Q: What is the target?

A: It is TusB, a sulfurtransferase complex subunit from Thalassotalea. The binder is a nanobody.

Q: Here are the starting sequences.

Target: MANLHIIRSSGFTHGKLQQCLATVIDDDAILLIDDGVYNLNHPELLKVIGSRPLFALEEHVIARGLTPSRSEVKYCDYNKFVALTLDADKVITWQ

Nanobody: QVQLQESGGGLVQPGGSLRLSCAASGSVDNILLMGWYRQAPGKQRELVAAIFYDGGTSYADSVKGRFTISRDNAKNTVYLQMNSLKPEDTAVYYCTAIAWGQSGKYWGQGTQVTVSS

Where is the site?

A: It spans the target's helical residues His60, Tyr78, Asn79, Phe81, Val82, Thr85 and Leu86, strand residues including Val91 and Thr93, and loop residues including Arg8, Ile33 and Asp34. Numbering is sequential along each chain, with no antibody scheme, and every mutation is in the binder. All structures and binding effects here are computed estimates, untested by experiment.

Q: The starting design is the initial running best. Is the Tyr53Val variant predicted to hold on to the target more tightly?

A: Seemingly not; its predicted grip loosens greatly. In CDR2, Tyr53 packs against the target's Ile33 and Asp34 and hydrogen bonds to Asp34. Valine, short and without a hydroxyl, makes no lasting contact, and small gains elsewhere apparently cannot compensate.

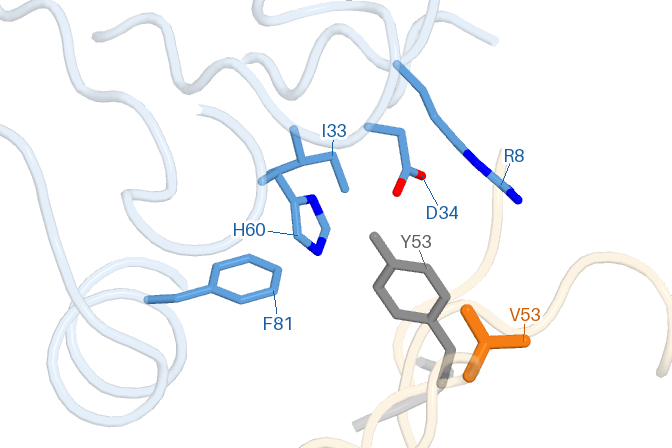
Tyr53Val near the target's Ile33 and Asp34, with the old side chain gray, the new one orange and target residues blue. Throughout, dashed lines are the polar contacts of just the one model drawn; some don't hold up in repeat predictions, and the text doesn't count them.

Q: I'm tempted to drop the variant with Phe52His, Tyr53Trp and Asp54Ser. Would that mean missing a better predicted binder?

A: No, drop it; predicted binding declines steeply. In the running best, Phe52 rests on the target's Tyr78, Phe81 and Val82, and Asp54 hydrogen bonds to its His60 and Tyr78. With both replaced along with Tyr53, the binder cannot be placed reliably, so its new contacts are unknown.

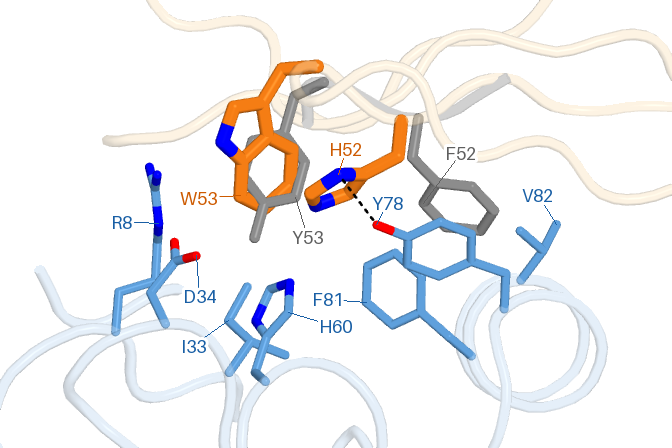
Tyr53Trp and Phe52His with the target's Ile33, Asp34, Tyr78, Phe81 and Val82.

Q: Can you tell me whether combining Leu33Val, Tyr53Asn and Ser58Gly improves or worsens modeled binding?

A: It worsens predicted binding severely, and the binder's position is again uncertain. The original Leu33, in CDR1, grazes the target's Val82 and Thr85, while Ser58, in CDR2, packs on its Tyr78 and Asn79 and hydrogen bonds to Asn79. Losing Tyr53 is a plausible cause, but the mutations cannot be separated.

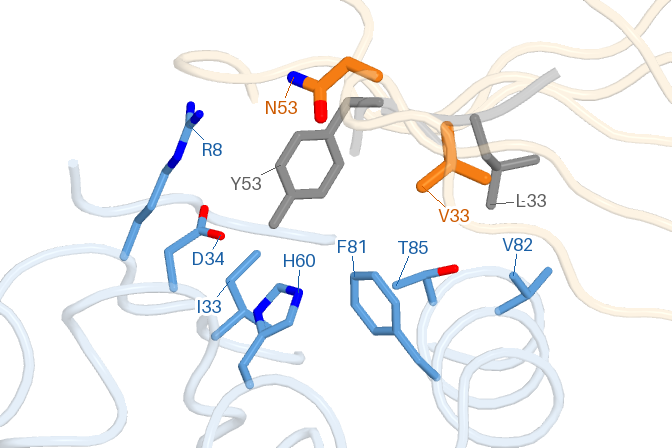
Tyr53Asn and Leu33Val with the target's Ile33, Asp34, Val82 and Thr85.

Q: After Asp54Asn, Tyr59Ser and Trp100Lys, is the binder expected to bind more or less avidly?

A: Far less avidly, the prediction suggests. Asn54 keeps the hydrogen bond to the target's Tyr78 but not to His60, and Ser59 loses a backbone hydrogen bond to its Asn79. In CDR3, Trp100 covers the target's Ile6, Arg8, Ile33 and Thr93, whereas lysine lies against Gln95 instead. A flexible cation probably suits that patch poorly, though all these losses may contribute.

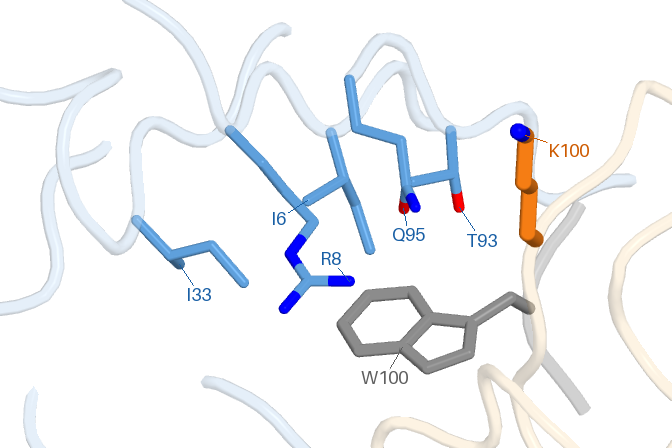
Trp100Lys with the target's Ile6, Arg8, Ile33, Thr93 and Gln95.

Q: Is the Phe52Trp variant predicted to bind less well than the running best?

A: Yes, much weaker binding is predicted. Phenylalanine fits against the target's Tyr78, Phe81 and Val82, but tryptophan yields no trustworthy arrangement of the complex. The larger ring may not fit there, although no contacts are available to confirm that.

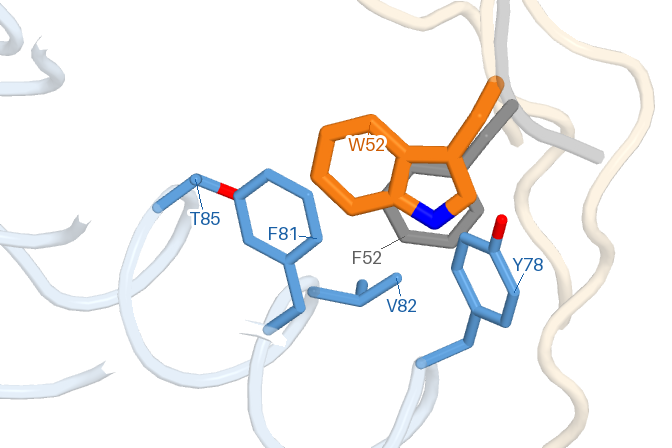
Phe52Trp with the target's Tyr78, Phe81, Val82 and Thr85.

Q: Is the Asp54Leu variant expected to grip the target more tightly?

A: Seemingly not; the modeled grip is far looser. Leucine cannot accept hydrogen bonds from the target's His60 and Tyr78, and finds no stable contact. The neighboring Tyr53 also stops packing on the target's Ile33 and Asp34, so the aspartate may help position this stretch of CDR2.

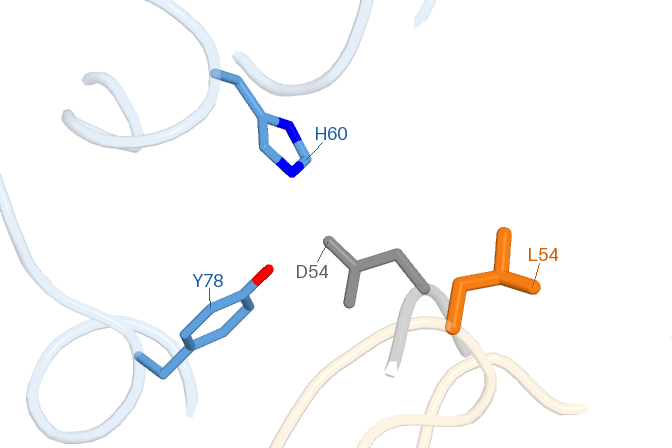
Asp54Leu with the target's His60 and Tyr78.

Q: Would skipping the variant with Phe52Ser, Trp100Met and Lys105Leu mean missing a better predicted binder?

A: No, skip it; computed binding falls sharply. Ser52 only brushes the target's Tyr78 and Phe81, and Met100 keeps just Thr93 from the tryptophan's patch. In CDR3, Lys105 hydrogen bonds to the target's backbone at Thr85, Leu86 and Ala88, which a leucine side chain cannot do. Each change gives something up, so none can be singled out.

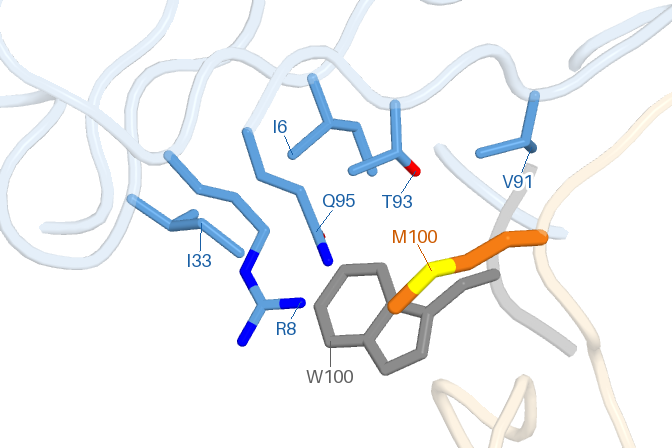
Trp100Met with the target's Ile6, Arg8, Ile33 and Thr93.

Q: Do Leu33Val, Gly56Glu and Gly101Met together improve or worsen computed binding?

A: They worsen it greatly in the prediction. Val33 touches the target as lightly as leucine does. Glu56, in CDR2, packs on the target's Tyr78 but approaches its Glu59, where like charges probably repel, and the binder's Asp54 loses its bond to His60. In CDR3, Met101 gives up glycine's backbone hydrogen bond to the target's Thr93, although the binder's Trp100 forms one instead.

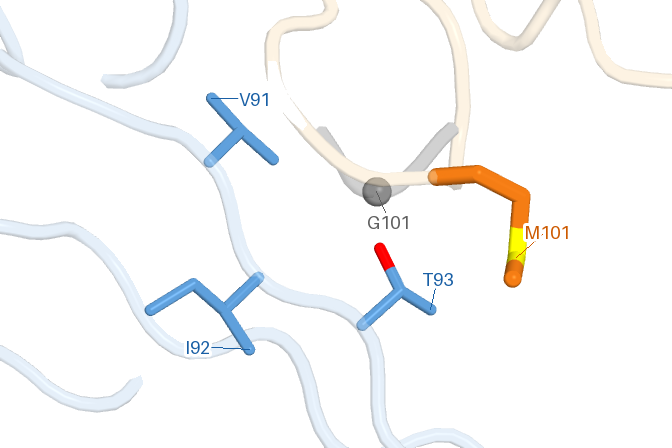
Gly101Met with the target's Val91, Ile92 and Thr93.

Q: After Leu32Val, is modeled binding more or less avid?

A: Much less avid, according to the prediction. Leu32, in CDR1, packs against the target's Phe81, which the shorter valine hardly reaches. The binder's Gly101 also loses its bond to the target's Thr93. Being hydrophobic appears insufficient here without enough length.

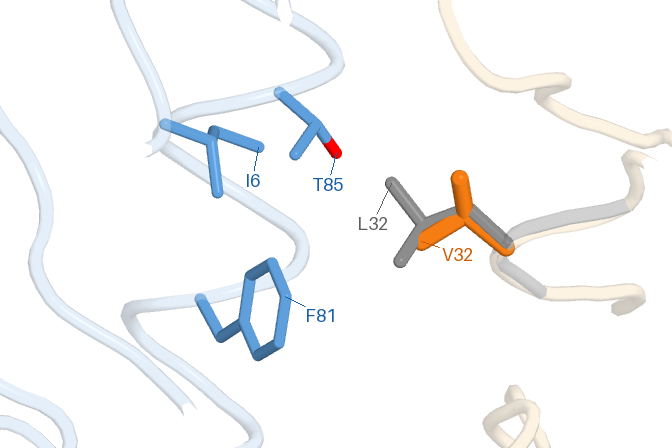
Leu32Val with the target's Ile6, Phe81 and Thr85.

Q: Is weaker binding predicted for Leu32Met, Trp100Phe and Ser103Glu together?

A: No; better binding is predicted, and this variant becomes the running best. Met32 maintains the packing on the target's Phe81, and Phe100 still covers its Arg8, Ile33 and Thr93, though not Ile6. In CDR3, Ser103 has no lasting contact, whereas Glu103 lies against the target's Lys90. Opposite charges may help there, but the credit belongs to the combination.

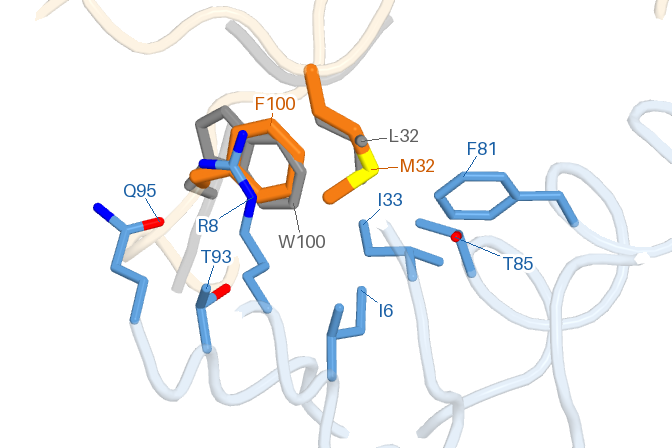
Trp100Phe and Leu32Met with the target's Ile6, Arg8, Ile33, Phe81 and Thr93.

Q: Is adding Gln102Ile expected to make that variant hold on more tightly?

A: Seemingly not; its predicted grip stays similar, and the running best stands. Gln102, in CDR3, skims the target's Val91, and isoleucine merely skims Lys90 and Val91. A greasier side chain probably gains little when so little of it meets the target.

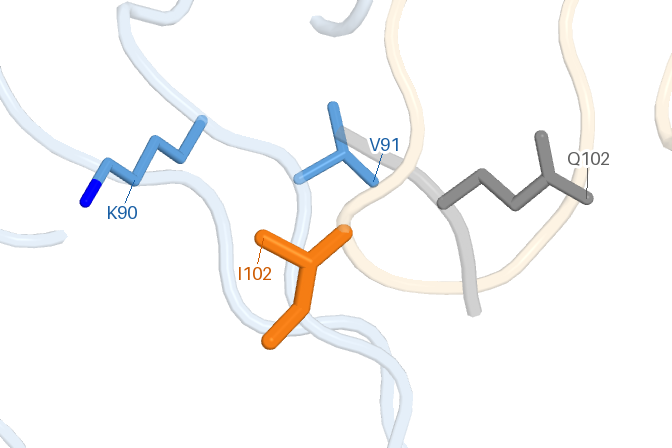
Gln102Ile with the target's Lys90 and Val91.

Q: I'm tempted to drop Phe100Leu. Would I miss a better predicted binder?

A: No, drop it; expected binding declines markedly. Leucine retains the target's Thr93 but loses Arg8 and Ile33. Methionine and lysine also fail to cover this patch, while tryptophan and phenylalanine span it, which suggests that it needs a broad aromatic face.

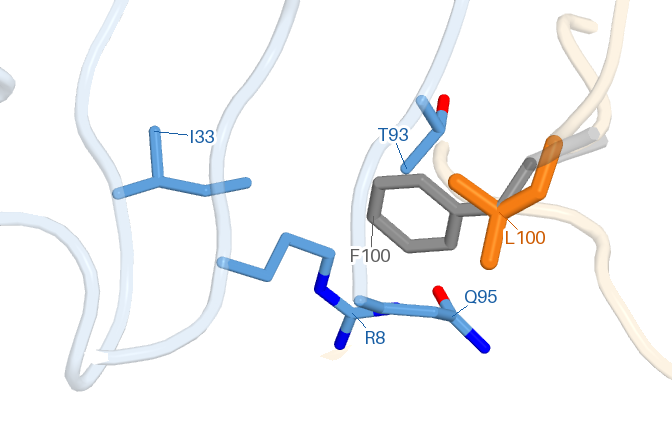
Phe100Leu with the target's Arg8, Ile33, Thr93 and Gln95.

Q: Can you tell me whether Gln102Val improves or worsens computed binding?

A: Neither; it looks neutral in the prediction, so Gln102 stays. Valine loses even the glancing contact with the target's Val91. As with isoleucine, this side chain seems to contribute little.

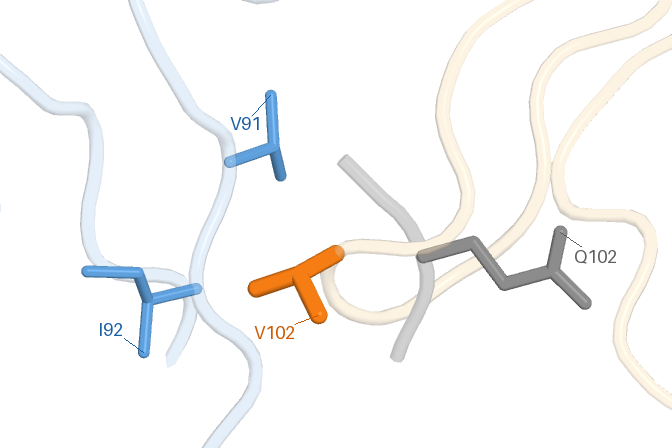
Gln102Val with the target's Val91 and Ile92.

Q: With Tyr53Leu, Asp54Gly and Ile98Ala, is the binder predicted to bind more or less avidly?

A: Far less avidly, it seems, and no dependable complex is predicted. The variant removes the side chains that hydrogen bond to the target's Asp34, His60 and Tyr78, and trims Ile98, in CDR3, which packs on its Thr85. The loss fits the other changes at positions 53 and 54, but says little about position 98.

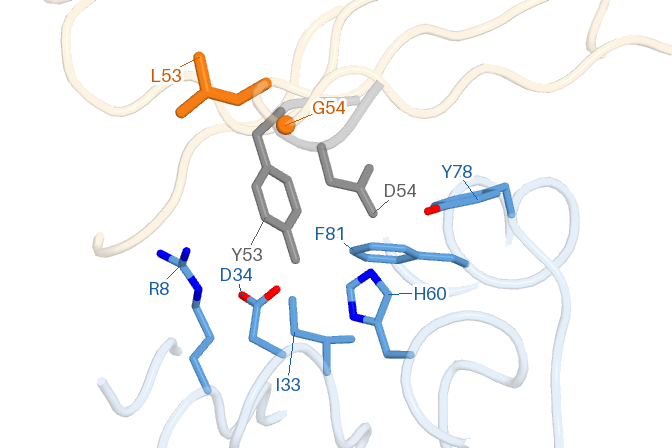
Tyr53Leu and Asp54Gly with the target's Ile33, Asp34, His60 and Tyr78.

Q: Is the Asp54Tyr variant expected to bind less well than the running best?

A: Yes, far weaker binding is expected. Tyrosine still packs on the target's Tyr78 but hydrogen bonds to neither it nor His60. As with leucine here, the binder's Tyr53 loses its packing. Bulk apparently cannot replace a compact, well-placed carboxylate.

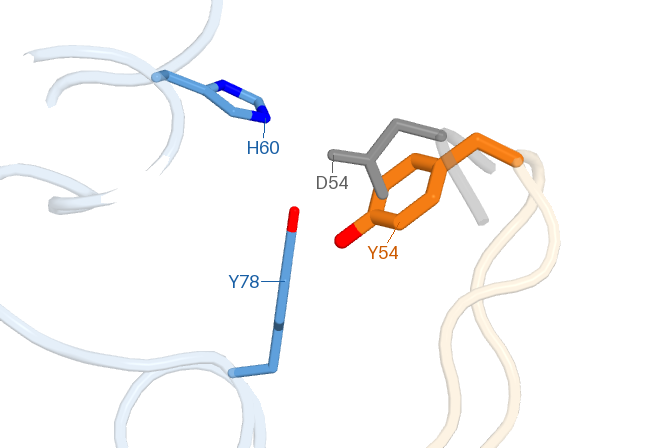
Asp54Tyr with the target's His60 and Tyr78.

Q: Is the variant with Gly56Trp, Thr57Ile and Glu103Tyr predicted to hold on more tightly?

A: Seemingly not; its computed grip loosens greatly. Trp56 adds packing on the target's Glu59 and Tyr78, while Ile57 loses threonine's faint contact with Tyr78, and the binder's Ser58 stops packing on the target's Asn79. Tyr103 still meets the target's Lys90, without the complementary charge. The contacts do not clearly explain so large a loss.

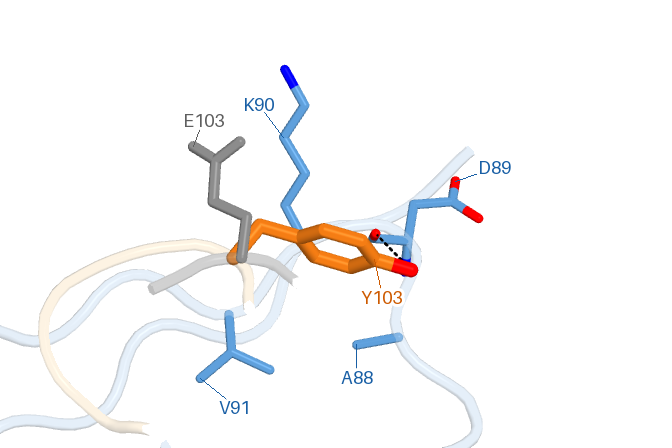
Glu103Tyr with the target's Asp89, Lys90 and Val91.

Q: Would dropping Ser58Ala mean missing a better predicted binder?

A: Yes, keep it; it is predicted to bind better and becomes the running best. Alanine gives up serine's hydrogen bond to the target's Asn79, but packs on both Asn79 and Tyr78. Nearby, the binder's framework Tyr37 takes over from its Leu47 against the target's Val82. A snug methyl group may be worth more here than a hydroxyl that must shed water to bond.

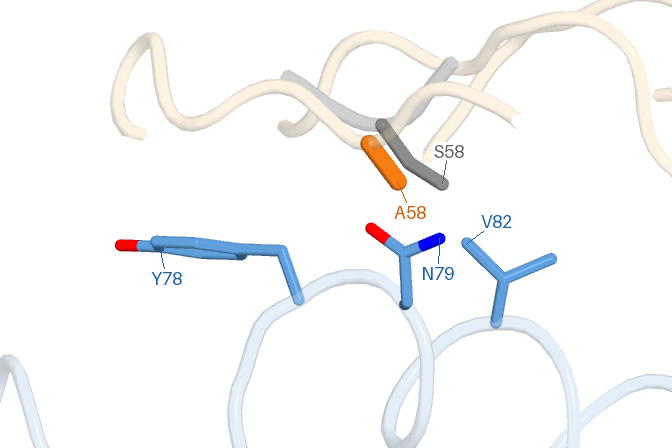
Ser58Ala with the target's Tyr78, Asn79 and Val82.

Q: Do Leu33Tyr, Gly104His and Lys105Pro together improve or worsen modeled binding?

A: They improve predicted binding, and all are carried forward. Where leucine only grazes the target's Val82 and Thr85, Tyr33 packs on both and hydrogen bonds to Thr85. In CDR3, His104 replaces a glycine with no lasting contact, packing on the target's Lys90 and bonding to its Asp89 backbone. Pro105 loses lysine's bond to the target's Ala88 backbone but stays against Leu86, and may stiffen the loop. The binder's Glu103 also gains a backbone-to-backbone hydrogen bond with the target's Val91. Individual contributions remain unresolved.

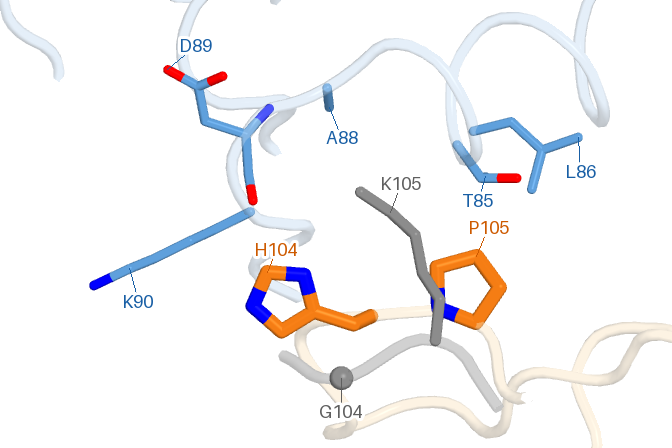
Lys105Pro and Gly104His with the target's Leu86, Ala88, Asp89 and Lys90.

Q: Which design is best overall?

A: That variant, carrying Leu32Met, Leu33Tyr, Ser58Ala, Trp100Phe, Ser103Glu, Gly104His and Lys105Pro. It has a confidently modeled interface and is predicted to bind far better than the start.

Its sequence: QVQLQESGGGLVQPGGSLRLSCAASGSVDNIMYMGWYRQAPGKQRELVAAIFYDGGTAYADSVKGRFTISRDNAKNTVYLQMNSLKPEDTAVYYCTAIAFGQEHPYWGQGTQVTVSS

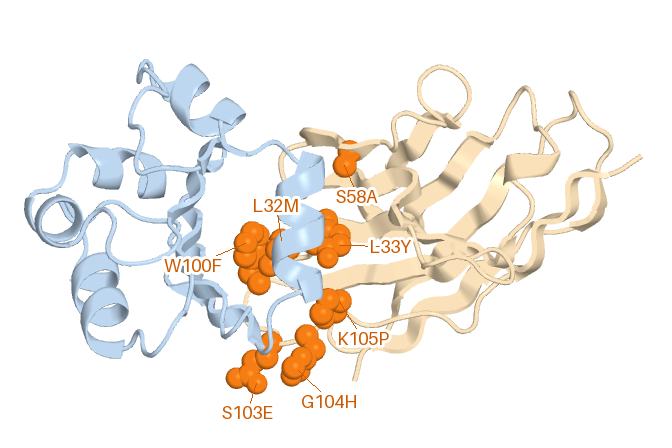
The final complex, with the target pale blue, the binder pale orange and side chains that differ from the start as orange spheres.

Q: What does this target want from a binder?

A: The predictions favor keeping the CDR2 core: Phe52 against the target's Tyr78, Phe81 and Val82, Tyr53 at its Ile33 and Asp34, and Asp54 bonded to its His60 and Tyr78. They also favor an aromatic ring at binder position 100, a long hydrophobic side chain at 32 and alanine at 58. Glu103, Tyr33, His104 and Pro105 extend or maintain contact along the target's Val82 to Val91, though each is supported only in combination. Position 102 appears tolerant.

They disfavor enlarging Phe52, shortening position 32, replacing the rings at 53 or 100 with aliphatic side chains, and trading Asp54's hydrogen bonds for bulk. More tentatively, they favor leaving glycine at 56 and 101 and keeping negative charge away from the target's Glu59.